Q: A phenylalanine projects from a helix of this target, a DUF4468 domain-containing protein from the Bacteroidota/Chlorobiota group, possibly just one domain of it. How does the starting nanobody meet that ring?

Target: MRWSYLILLSAVLTLQSHIFNPRLYARQEEQKQQEEQVKEDDKFKEQVDEKMKYYKDKYEATFDAPFEVVYRAAKQSIGELNCMIMNESYSQTDEGLYKGRVKSDICVLVDGKDSTWDVLQKYSVDLPIIRGGVWQNGGIQYNFLLKETNDGKVHVTLKSEISGFEEYVTYQRHFWESNGYLETMMLERLKKNIEQPPK

Starting nanobody: QVQLQESGGGLVQAGGSLRLSCTYSGQNARVLLVGWFRQAPGKERETVATIFLDDGSTQYADAVKGRFTISRDNAKDTVYLEMNSLKPEDTAVYYCASVSLLPRGTLAVNWGQGTQVTVSS

In silico complex, binder last:
């Protein structure tokens, strides 16, 4: 009976370590719910990945509109950013299809050394590193390439560049690849201007 | 980051109709896909309908086909769920969610707070 009492007490202490722990159970349930949410989110994203796998919507779009309308809307879209058109032109191919270009001046994104690096990093594929250099300002130069297609639509490509003025080492403006975020936003602006022409 | 706000929930009689609205906003993201989801008490959250904002293509859960219509108004940054012929089993919290394209090509999912829909018999 004394030895059975000691075994029971040891078993009770061991069983207490197996007793339902409400805080541990609640933490395990919270972790399970988080894992289920991540799985649900990944499944939802998968619909986009499947559809957009070959979609070139960052830098290009096709519009069902006359070439003249798209060309005017491209100029309007640059003007709405309060920057100037540097050059523009259009011509016809031998087949009678229009093609054109509308290129902006540098549209200022940021001016002021304290914030320029962060803004340039956000919109750049690879922000250049110039040892000892400081970016004083940054901007984007939009370059619309317009091609009328055989189906009577207009294909638009944005070949734009990010730039920054480096003040301390090179004392010049440098240009590099944009990551497509601003081009995507510009294509949306262009779409709205095609659909809602000025009065 | 994209923010979503649902509206239009409420109490309705069986056989009635409701229209839910989802307004989305955000900086530095392009919203590509919006979906309506619902969760009834004691059940897992389920997809109701999805819509792509570029071309308007849709998918529906079997339980709501022919009764519910998802639509978009890109000019207002709003997606709608028109619910007709409502049944008591449609009672749930309805959530709007988005998939958006971030800079450098990554996708993000954002969820609204939800709106209660209650269908009384």
């Amino acid at each position: 009976m004394r030895w059975s009492y000691l075994i029971l007490l040891s078993a009770v202490l061991t069983l207490q370590s197996h007793i339902f722990n409400p805080r541990l159970y609640a933490r395990q349930e919270e972790q399970k719910q988080q894992e289920e949410q991540v799985k649900e989110d990944d499944k939802f994203k998968e619909q986009v990945d499947e559809k957009m796998k070959y979609y070139k919507d960052k830098y290009e779009a096709t519009f069902d509109a006359p070439f003249e309308v798209v060309y005017r809307a491209a100029k309007q879209s640059i003007g709405e950013l309060n920057c100037m058109i540097m050059n523009e032109s259009y011509s016809q191919t031998d087949e009678g299809l229009y093609k054109g270009r509308v290129k902006s001046d540098i549209c200022v994104l940021v001016d002021g050394k304290d914030s320029t690096w962060d803004v340039l990093q956000k919109y750049s594929v690879d922000l250049p590193i110039i040892r000892g250099g400081v970016w004083q300002n940054g901007g984007i130069q939009y370059n619309f390439l317009l091609k009328e297609t055989n189906d009577g639509k207009v294909h638009v490509t944005l070949k734009s560049e990010i730039s920054g003025f480096e003040e301390y080492v090179t004392y010049q403006r440098h240009f590099w690849e944009s990551n497509g975020y601003l081009e995507t936003m510009m294509l949306e602006r262009l779409k709205k201007n095609i659909e809602q022409p000025p009065k | 980051q994209v923010q979503l706000q649902e509206s239009g929930g409420g109490l309705v009689q069986a056989g009635g109709s409701l229209r839910l609205s989802c307004t989305y906003s955000g900086q530095n993201a392009r919203v590509l896909l919006v979906g309506w989801f619902r969760q009834a008490p004691g059940k897992e959250r389920e997809t109701v309908a999805t819509i792509f904002l570029d071309d308007g293509s849709t998918q529906y859960a079997d339980a709501v086909k022919g009764r519910f219509t998802i639509s978009r108004d890109n000019a207002k940054d709003t997606v709608y769920l028109e619910m007709n012929s409502l049944k008591p089993e449609d009672t749930a919290v309805y959530y709007c969610a988005s998939v958006s394209l971030l800079p450098r090509g990554t996708l993000a999912v954002n969820w609204g707070q939800g709106t209660q829909v209650t269908v009384s018999s």

A: Side chains from CDR1, CDR3 and the framework surround the ring, the target's Phe44, while CDR2 meets Gln47, Val48 and Lys51 farther along the helix. Numbering is sequential along each chain, not by an antibody scheme. All structures and changes in binding here are predictions, not measurements. Each mutant is compared with the parent, the best design so far.

Q: What does changing the binder's Leu32 to Phe do?

A: This CDR1 leucine only grazes the target's Val48. The substitution is predicted to impair binding, and the mutant cannot be placed reliably on the target. The rigid ring may be too bulky here.

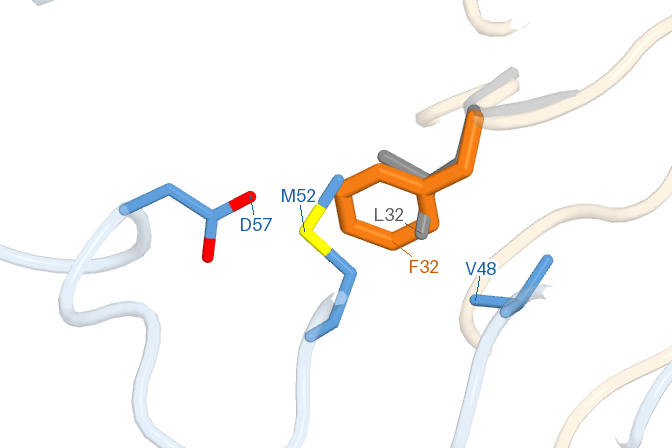
Leu32 to Phe near the target's Val48, Met52 and Asp57, with the old side chain gray, the new one orange and target residues blue. The close-ups each come from a single predicted structure, whose polar contacts are dashed; a bond that most other predictions lack is treated as absent in the text.

Q: What about Thr50 to Arg, Ser98 to Arg, Leu101 to Ile and Leu107 to Arg together?

A: In CDR2, Thr50 hydrogen-bonds to the target's Gln47. In CDR3, Ser98 brushes Phe44, Leu101 touches Lys58, and Leu107 lies against Lys45 and Val48. This is a far poorer predicted binder, with no dependable pose. Long, positive side chains probably suit this greasy, lysine-flanked patch badly, though no single substitution can be blamed.

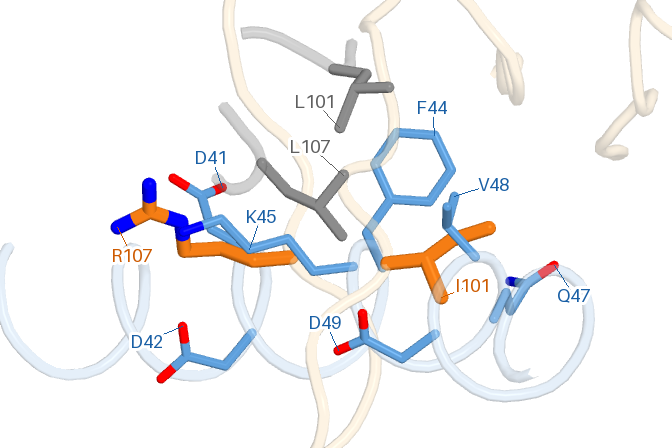
Leu107 to Arg and Leu101 to Ile, with target residues including Phe44, Lys45 and Val48.

Q: And Arg30 to Val, in CDR1?

A: Arg30 makes only glancing contact with the target's Glu188. The substitution is predicted to improve binding, so this mutant becomes the parent. Val30 just reaches the target's Arg189, which hardly explains the gain. Removing a positive charge near that arginine may help.

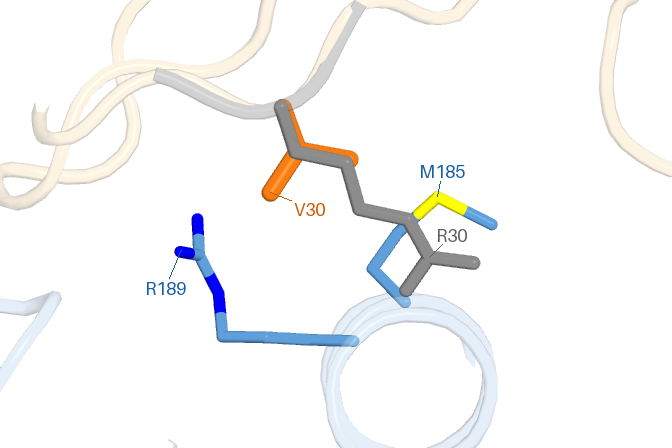
Arg30 to Val beside the target's Met185 and Arg189.

Q: How does Asn28 to Thr compare?

A: Asn28, also in CDR1, has no stable partner on the target. Predicted binding is about the same, and the parent stays. The pose shifts, bringing Thr28 against the target's Gln121 and Val30 against Tyr123, but these contacts apparently offer no net advantage.

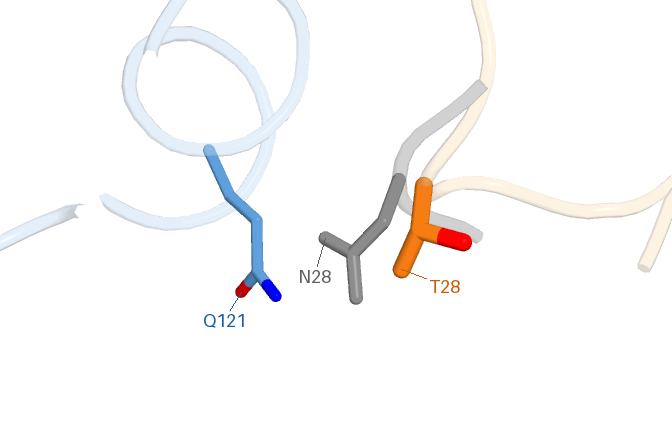
Asn28 to Thr beside the target's Gln121.

Q: What happens with Ser98 to Tyr?

A: Ser98 lightly touches the target's Phe44. The mutant is a poorer predicted binder, and no trustworthy pose emerges. Aromatic rings can stack, but this position may lack room for a large side chain, which would also fit the earlier mutant carrying arginine here.

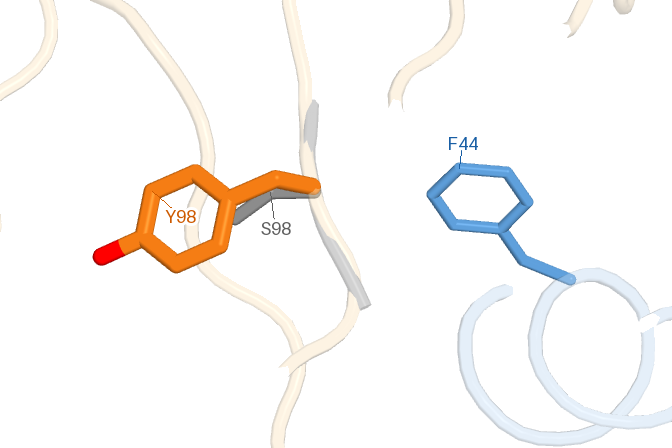
Ser98 to Tyr near the target's Phe44.

Q: And Arg104 to Gly, in CDR3?

A: Arg104 rests against the target's Leu109. The substitution leaves predicted binding essentially unchanged and is not carried forward. Gly104 has no lasting target contact, suggesting that the arginine contributes little.

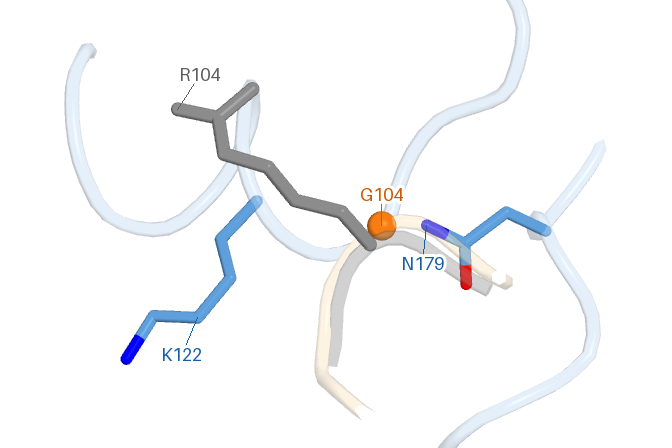
Arg104 to Gly, with the target's Lys122 and Asn179.

Q: What does Asp54 to Phe do in CDR2?

A: Asp54, like its neighbor Asp55, forms a salt bridge with the target's Lys51. The mutant is a better predicted binder and takes over as parent. Phe54 lies against the target's Lys51, Tyr55 and Glu188. Covering the tyrosine and the lysine's hydrocarbon stem probably outweighs an exposed salt bridge, especially as Asp55 still pairs with the charge.

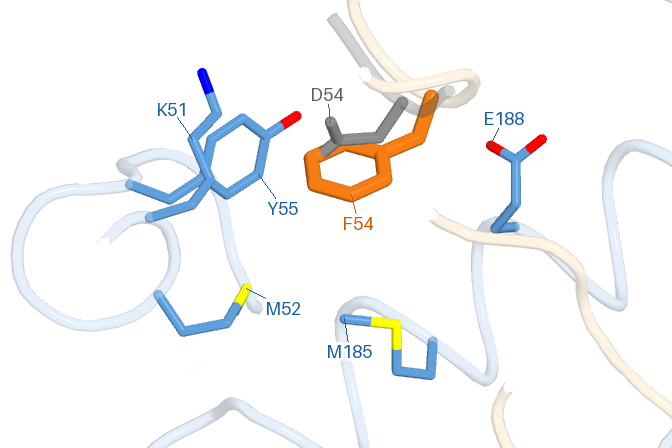
Asp54 to Phe among the target's Lys51, Met52, Tyr55, Met185 and Glu188.

Q: Suppose Leu33 to Ile, Phe52 to Leu, Asp55 to Ser and Leu101 to Ile come together?

A: CDR1's Leu33 contacts the target's Phe44, Gln47 and Val48, while CDR2's Phe52 covers Gln47, Val48 and Lys51. Asp55 pairs with Lys51, and Leu101 now sits against Met185. The set is predicted to impair binding severely, leaving no credible pose. Reshaping the packing while removing the remaining bridge to Lys51 may be too much, but the effects cannot be separated.

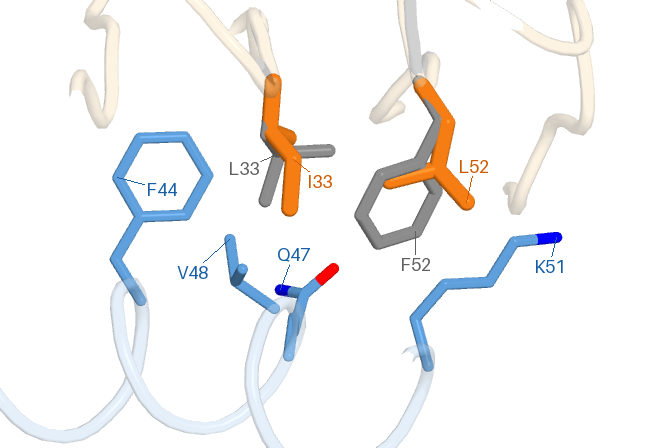
Leu33 to Ile and Phe52 to Leu, with the target's Phe44, Gln47, Val48 and Lys51.

Q: What about Ala97 to Ile?

A: Ala97, at the base of CDR3, touches the target's Phe44. This substitution is predicted to impair binding. Ile97 still meets the ring, the binder's Thr47 and Thr50 join it, and Trp111 reaches the target's Gln37. However, Val109 loses Phe44, Val99 loses Lys45, and framework Arg45 loses its salt bridge to the target's Glu40. With these neighbors, the extra bulk seems to displace useful contacts.

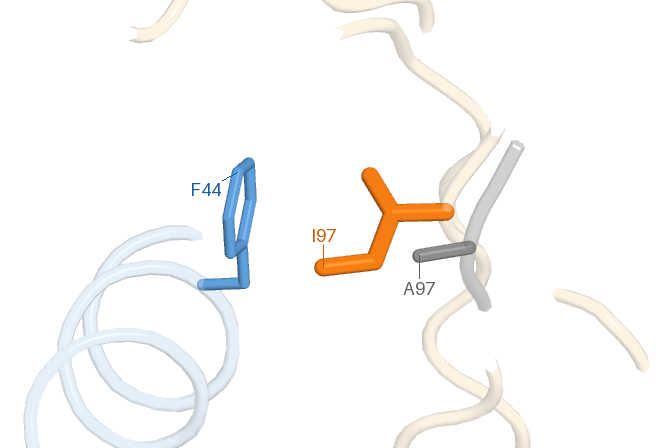
Ala97 to Ile beside the target's Phe44.

Q: How do Leu33 to Gly, Val34 to Ile, Asp55 to Glu and Gly105 to Leu fare as a group?

A: Leu33 sits against the target's Phe44, Gln47 and Val48, and Val34 skims Phe44. Asp55 bridges to Lys51, and the backbone of CDR3's Gly105 hydrogen-bonds to Tyr123. The result is a much poorer predicted binder whose placement is uncertain. Adding one glycine and removing another could disturb both loops, though neither substitution is isolated.

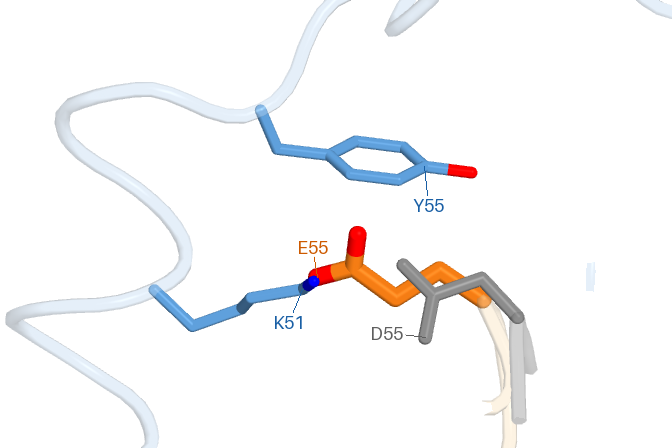
Asp55 to Glu near the target's Lys51 and Tyr55.

Q: And Leu33 to Glu, Asp55 to Ser, Arg104 to Lys and Ala108 to Ser?

A: Leu33 and Asp55 have those same partners. In CDR3, Arg104 skims the target's Val108 and Leu109, and Ala108 skims Lys45. Together the substitutions are predicted to impair binding greatly, and the pose is unreliable. Burying a carboxylate beside Phe44 and losing the Lys51 salt bridge are both plausible causes.

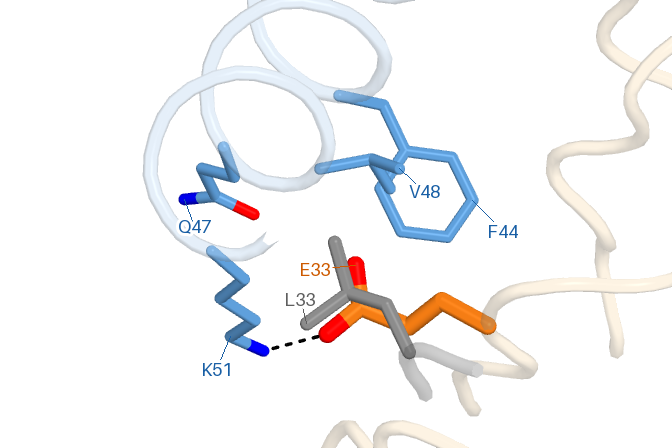
Leu33 to Glu, with the target's Phe44, Gln47, Val48 and Lys51.

Q: What does Leu32 to Gln do?

A: In this parent, Leu32 leans on the target's Met185. Glutamine makes a poorer predicted binder. It contacts Val48 instead, while Phe54 picks up the target's Tyr181 and Thr184. A polar amide probably suits these nonpolar surroundings less well. Given the phenylalanine result, both size and greasiness seem to matter.

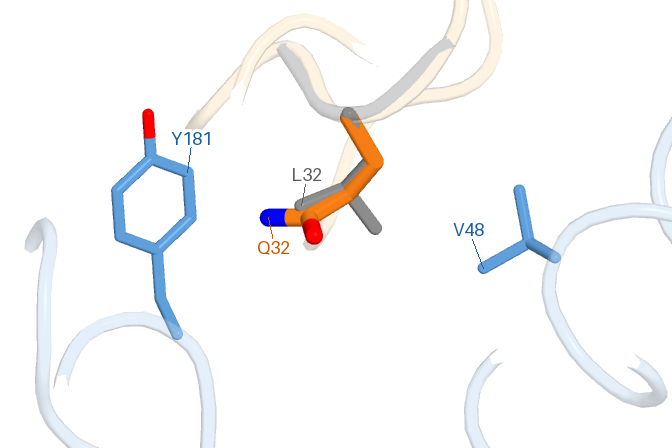
Leu32 to Gln near the target's Val48 and Tyr181.

Q: And Val99 to Ile, in CDR3?

A: Val99 nestles against the target's Phe44, Lys45 and Val48. The added carbon is predicted to impair binding. The pose moves: Ile99 keeps Phe44 and Lys45 but loses Val48, and the binder's Phe52 leaves Gln47. Extra bulk on a side chain that branches next to the backbone may fit awkwardly.

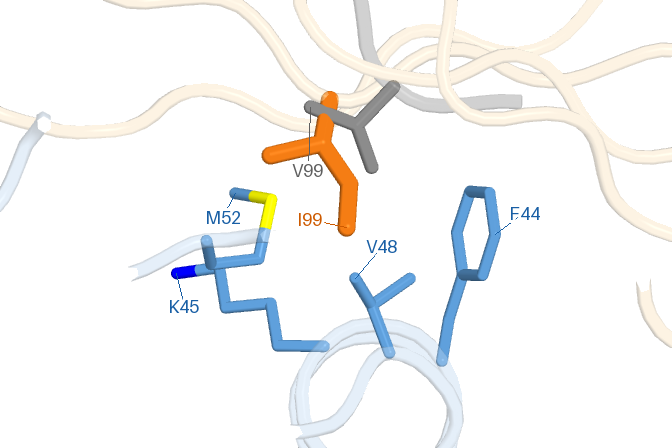
Val99 to Ile among the target's Phe44, Lys45, Val48 and Met52.

Q: What about Leu33 to Val, Thr50 to Asp, Leu101 to Ile and Pro103 to Val?

A: Leu33 touches the target's Phe44, Gln47 and Val48, and Thr50 hydrogen-bonds to Gln47. In CDR3, Leu101 meets Met185 and Pro103 meets Leu81. This mutant is a poorer predicted binder. Ile101 keeps Met185, but Val33 loses Gln47, Asp50 only grazes it, Val103 has no steady partner, and the binder's Val109 leaves Phe44. The cost may be spread across these losses.

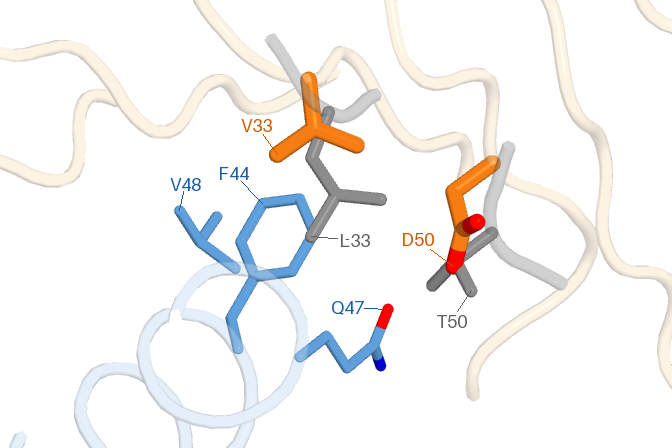
Leu33 to Val and Thr50 to Asp, with the target's Phe44, Gln47 and Val48.

Q: And Leu33 to Pro alone?

A: Leu33 again starts against the target's Phe44, Gln47 and Val48. Proline is predicted to impair binding sharply, with no convincing pose. It restricts the backbone and lacks an amide hydrogen, so it may distort the end of CDR1 rather than simply remove contacts.

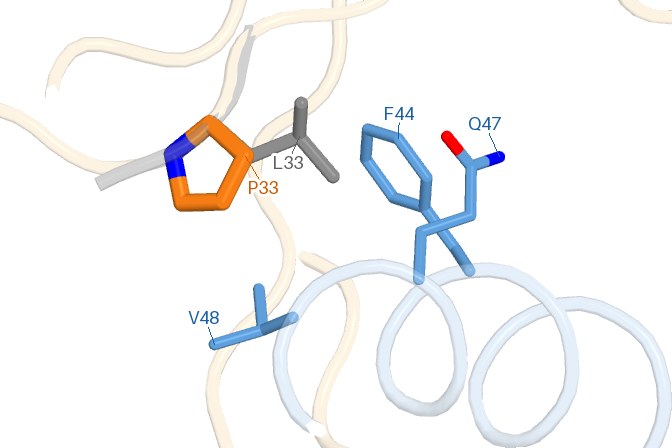
Leu33 to Pro near the target's Phe44, Gln47 and Val48.

Q: What comes of Asp55 to Trp, Leu101 to Tyr, Arg104 to Met and Val109 to Asn?

A: Asp55 pairs with the target's Lys51, Leu101 touches Met185, and Arg104 brushes Val108 and Leu109. The binder's Val109, in CDR3, contacts Asp41, Phe44 and Lys45. The combination is a poorer predicted binder. Trp55 spreads over Lys51, Met52 and Tyr55, Tyr101 spans Leu182, Met185 and Arg189, and Met104 stays marginal. But the salt bridge is gone, Phe54 leaves Lys51, and Asn109 misses Phe44. Broader coverage apparently fails to repay those losses.

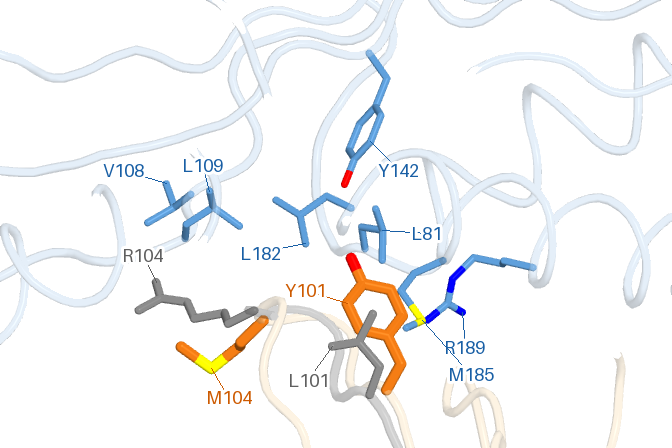
Leu101 to Tyr and Arg104 to Met, with target residues including Val108, Leu109, Leu182, Met185 and Arg189.

Q: And Ala29 to Pro, Leu33 to Ala, Ala97 to Ile and Val99 to Leu?

A: CDR1's Ala29 just reaches the target's Lys192. Leu33, Ala97 and Val99 all touch Phe44 and, between them, Lys45, Gln47 and Val48. The set is predicted to improve binding and becomes the parent.

Pro29's backbone hydrogen-bonds to Lys192. Ala33 only skims Phe44 and Val48, while Ile97 meets the ring and Leu99 keeps the valine's partners. Leu32 gains Val48, Thr50 gains Phe44, and Phe54 trades Glu188 for a backbone hydrogen bond to Tyr55. The binder's Phe37 loses Phe44, and its Arg45 loses Glu40. Since Ile97 alone is predicted to impair binding, shrinking position 33 may make room for it, though no substitution can be credited individually.

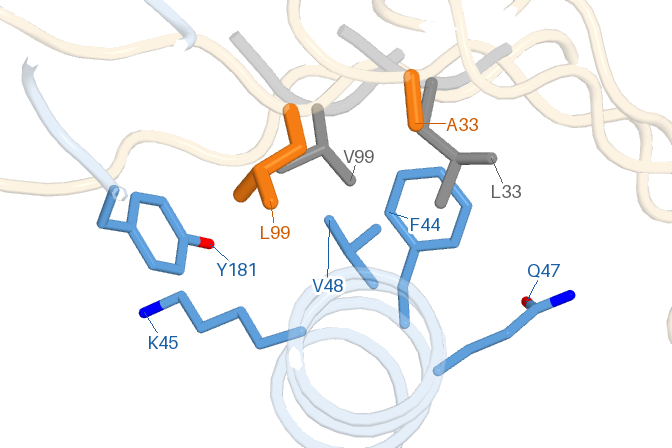
Val99 to Leu and Leu33 to Ala, with the target's Phe44, Lys45, Gln47, Val48 and Tyr181.

Q: Which design is best overall?

A: That last mutant, carrying Ala29 to Pro, Arg30 to Val, Leu33 to Ala, Asp54 to Phe, Ala97 to Ile and Val99 to Leu. It is a far better predicted binder than the start, with moderate confidence in its interface.

Final nanobody: QVQLQESGGGLVQAGGSLRLSCTYSGQNPVVLAVGWFRQAPGKERETVATIFLFDGSTQYADAVKGRFTISRDNAKDTVYLEMNSLKPEDTAVYYCISLSLLPRGTLAVNWGQGTQVTVSS

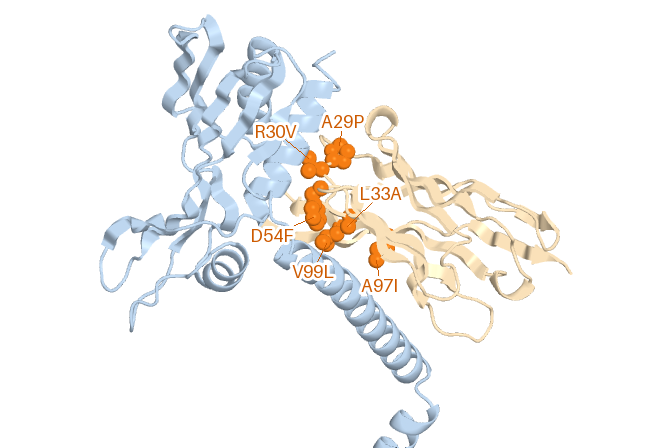
The final complex, with the target pale blue, the binder pale orange and side chains differing from the start as orange spheres.

Q: So what does this target want from a binder?

A: The predictions favor a fitted nonpolar cradle for its Phe44 and Val48, with binder positions 33, 97 and 99 sized together, here as alanine, isoleucine and leucine. Around the target's Gln47, Lys51 and Tyr55, they favor hydrogen-bonding Thr50, aromatic Phe52 and Phe54, and acidic Asp55, although positions 50, 52 and 55 are varied only in groups. The target's Met185 is covered by the binder's aliphatic Val30, Leu32 and Leu101.

The predictions argue against proline at binder position 33, phenylalanine or glutamine at 32, isoleucine at 99, bulk at 98 and, less certainly, new charges beside Phe44. Around that ring, complementary shape appears to matter more than added size.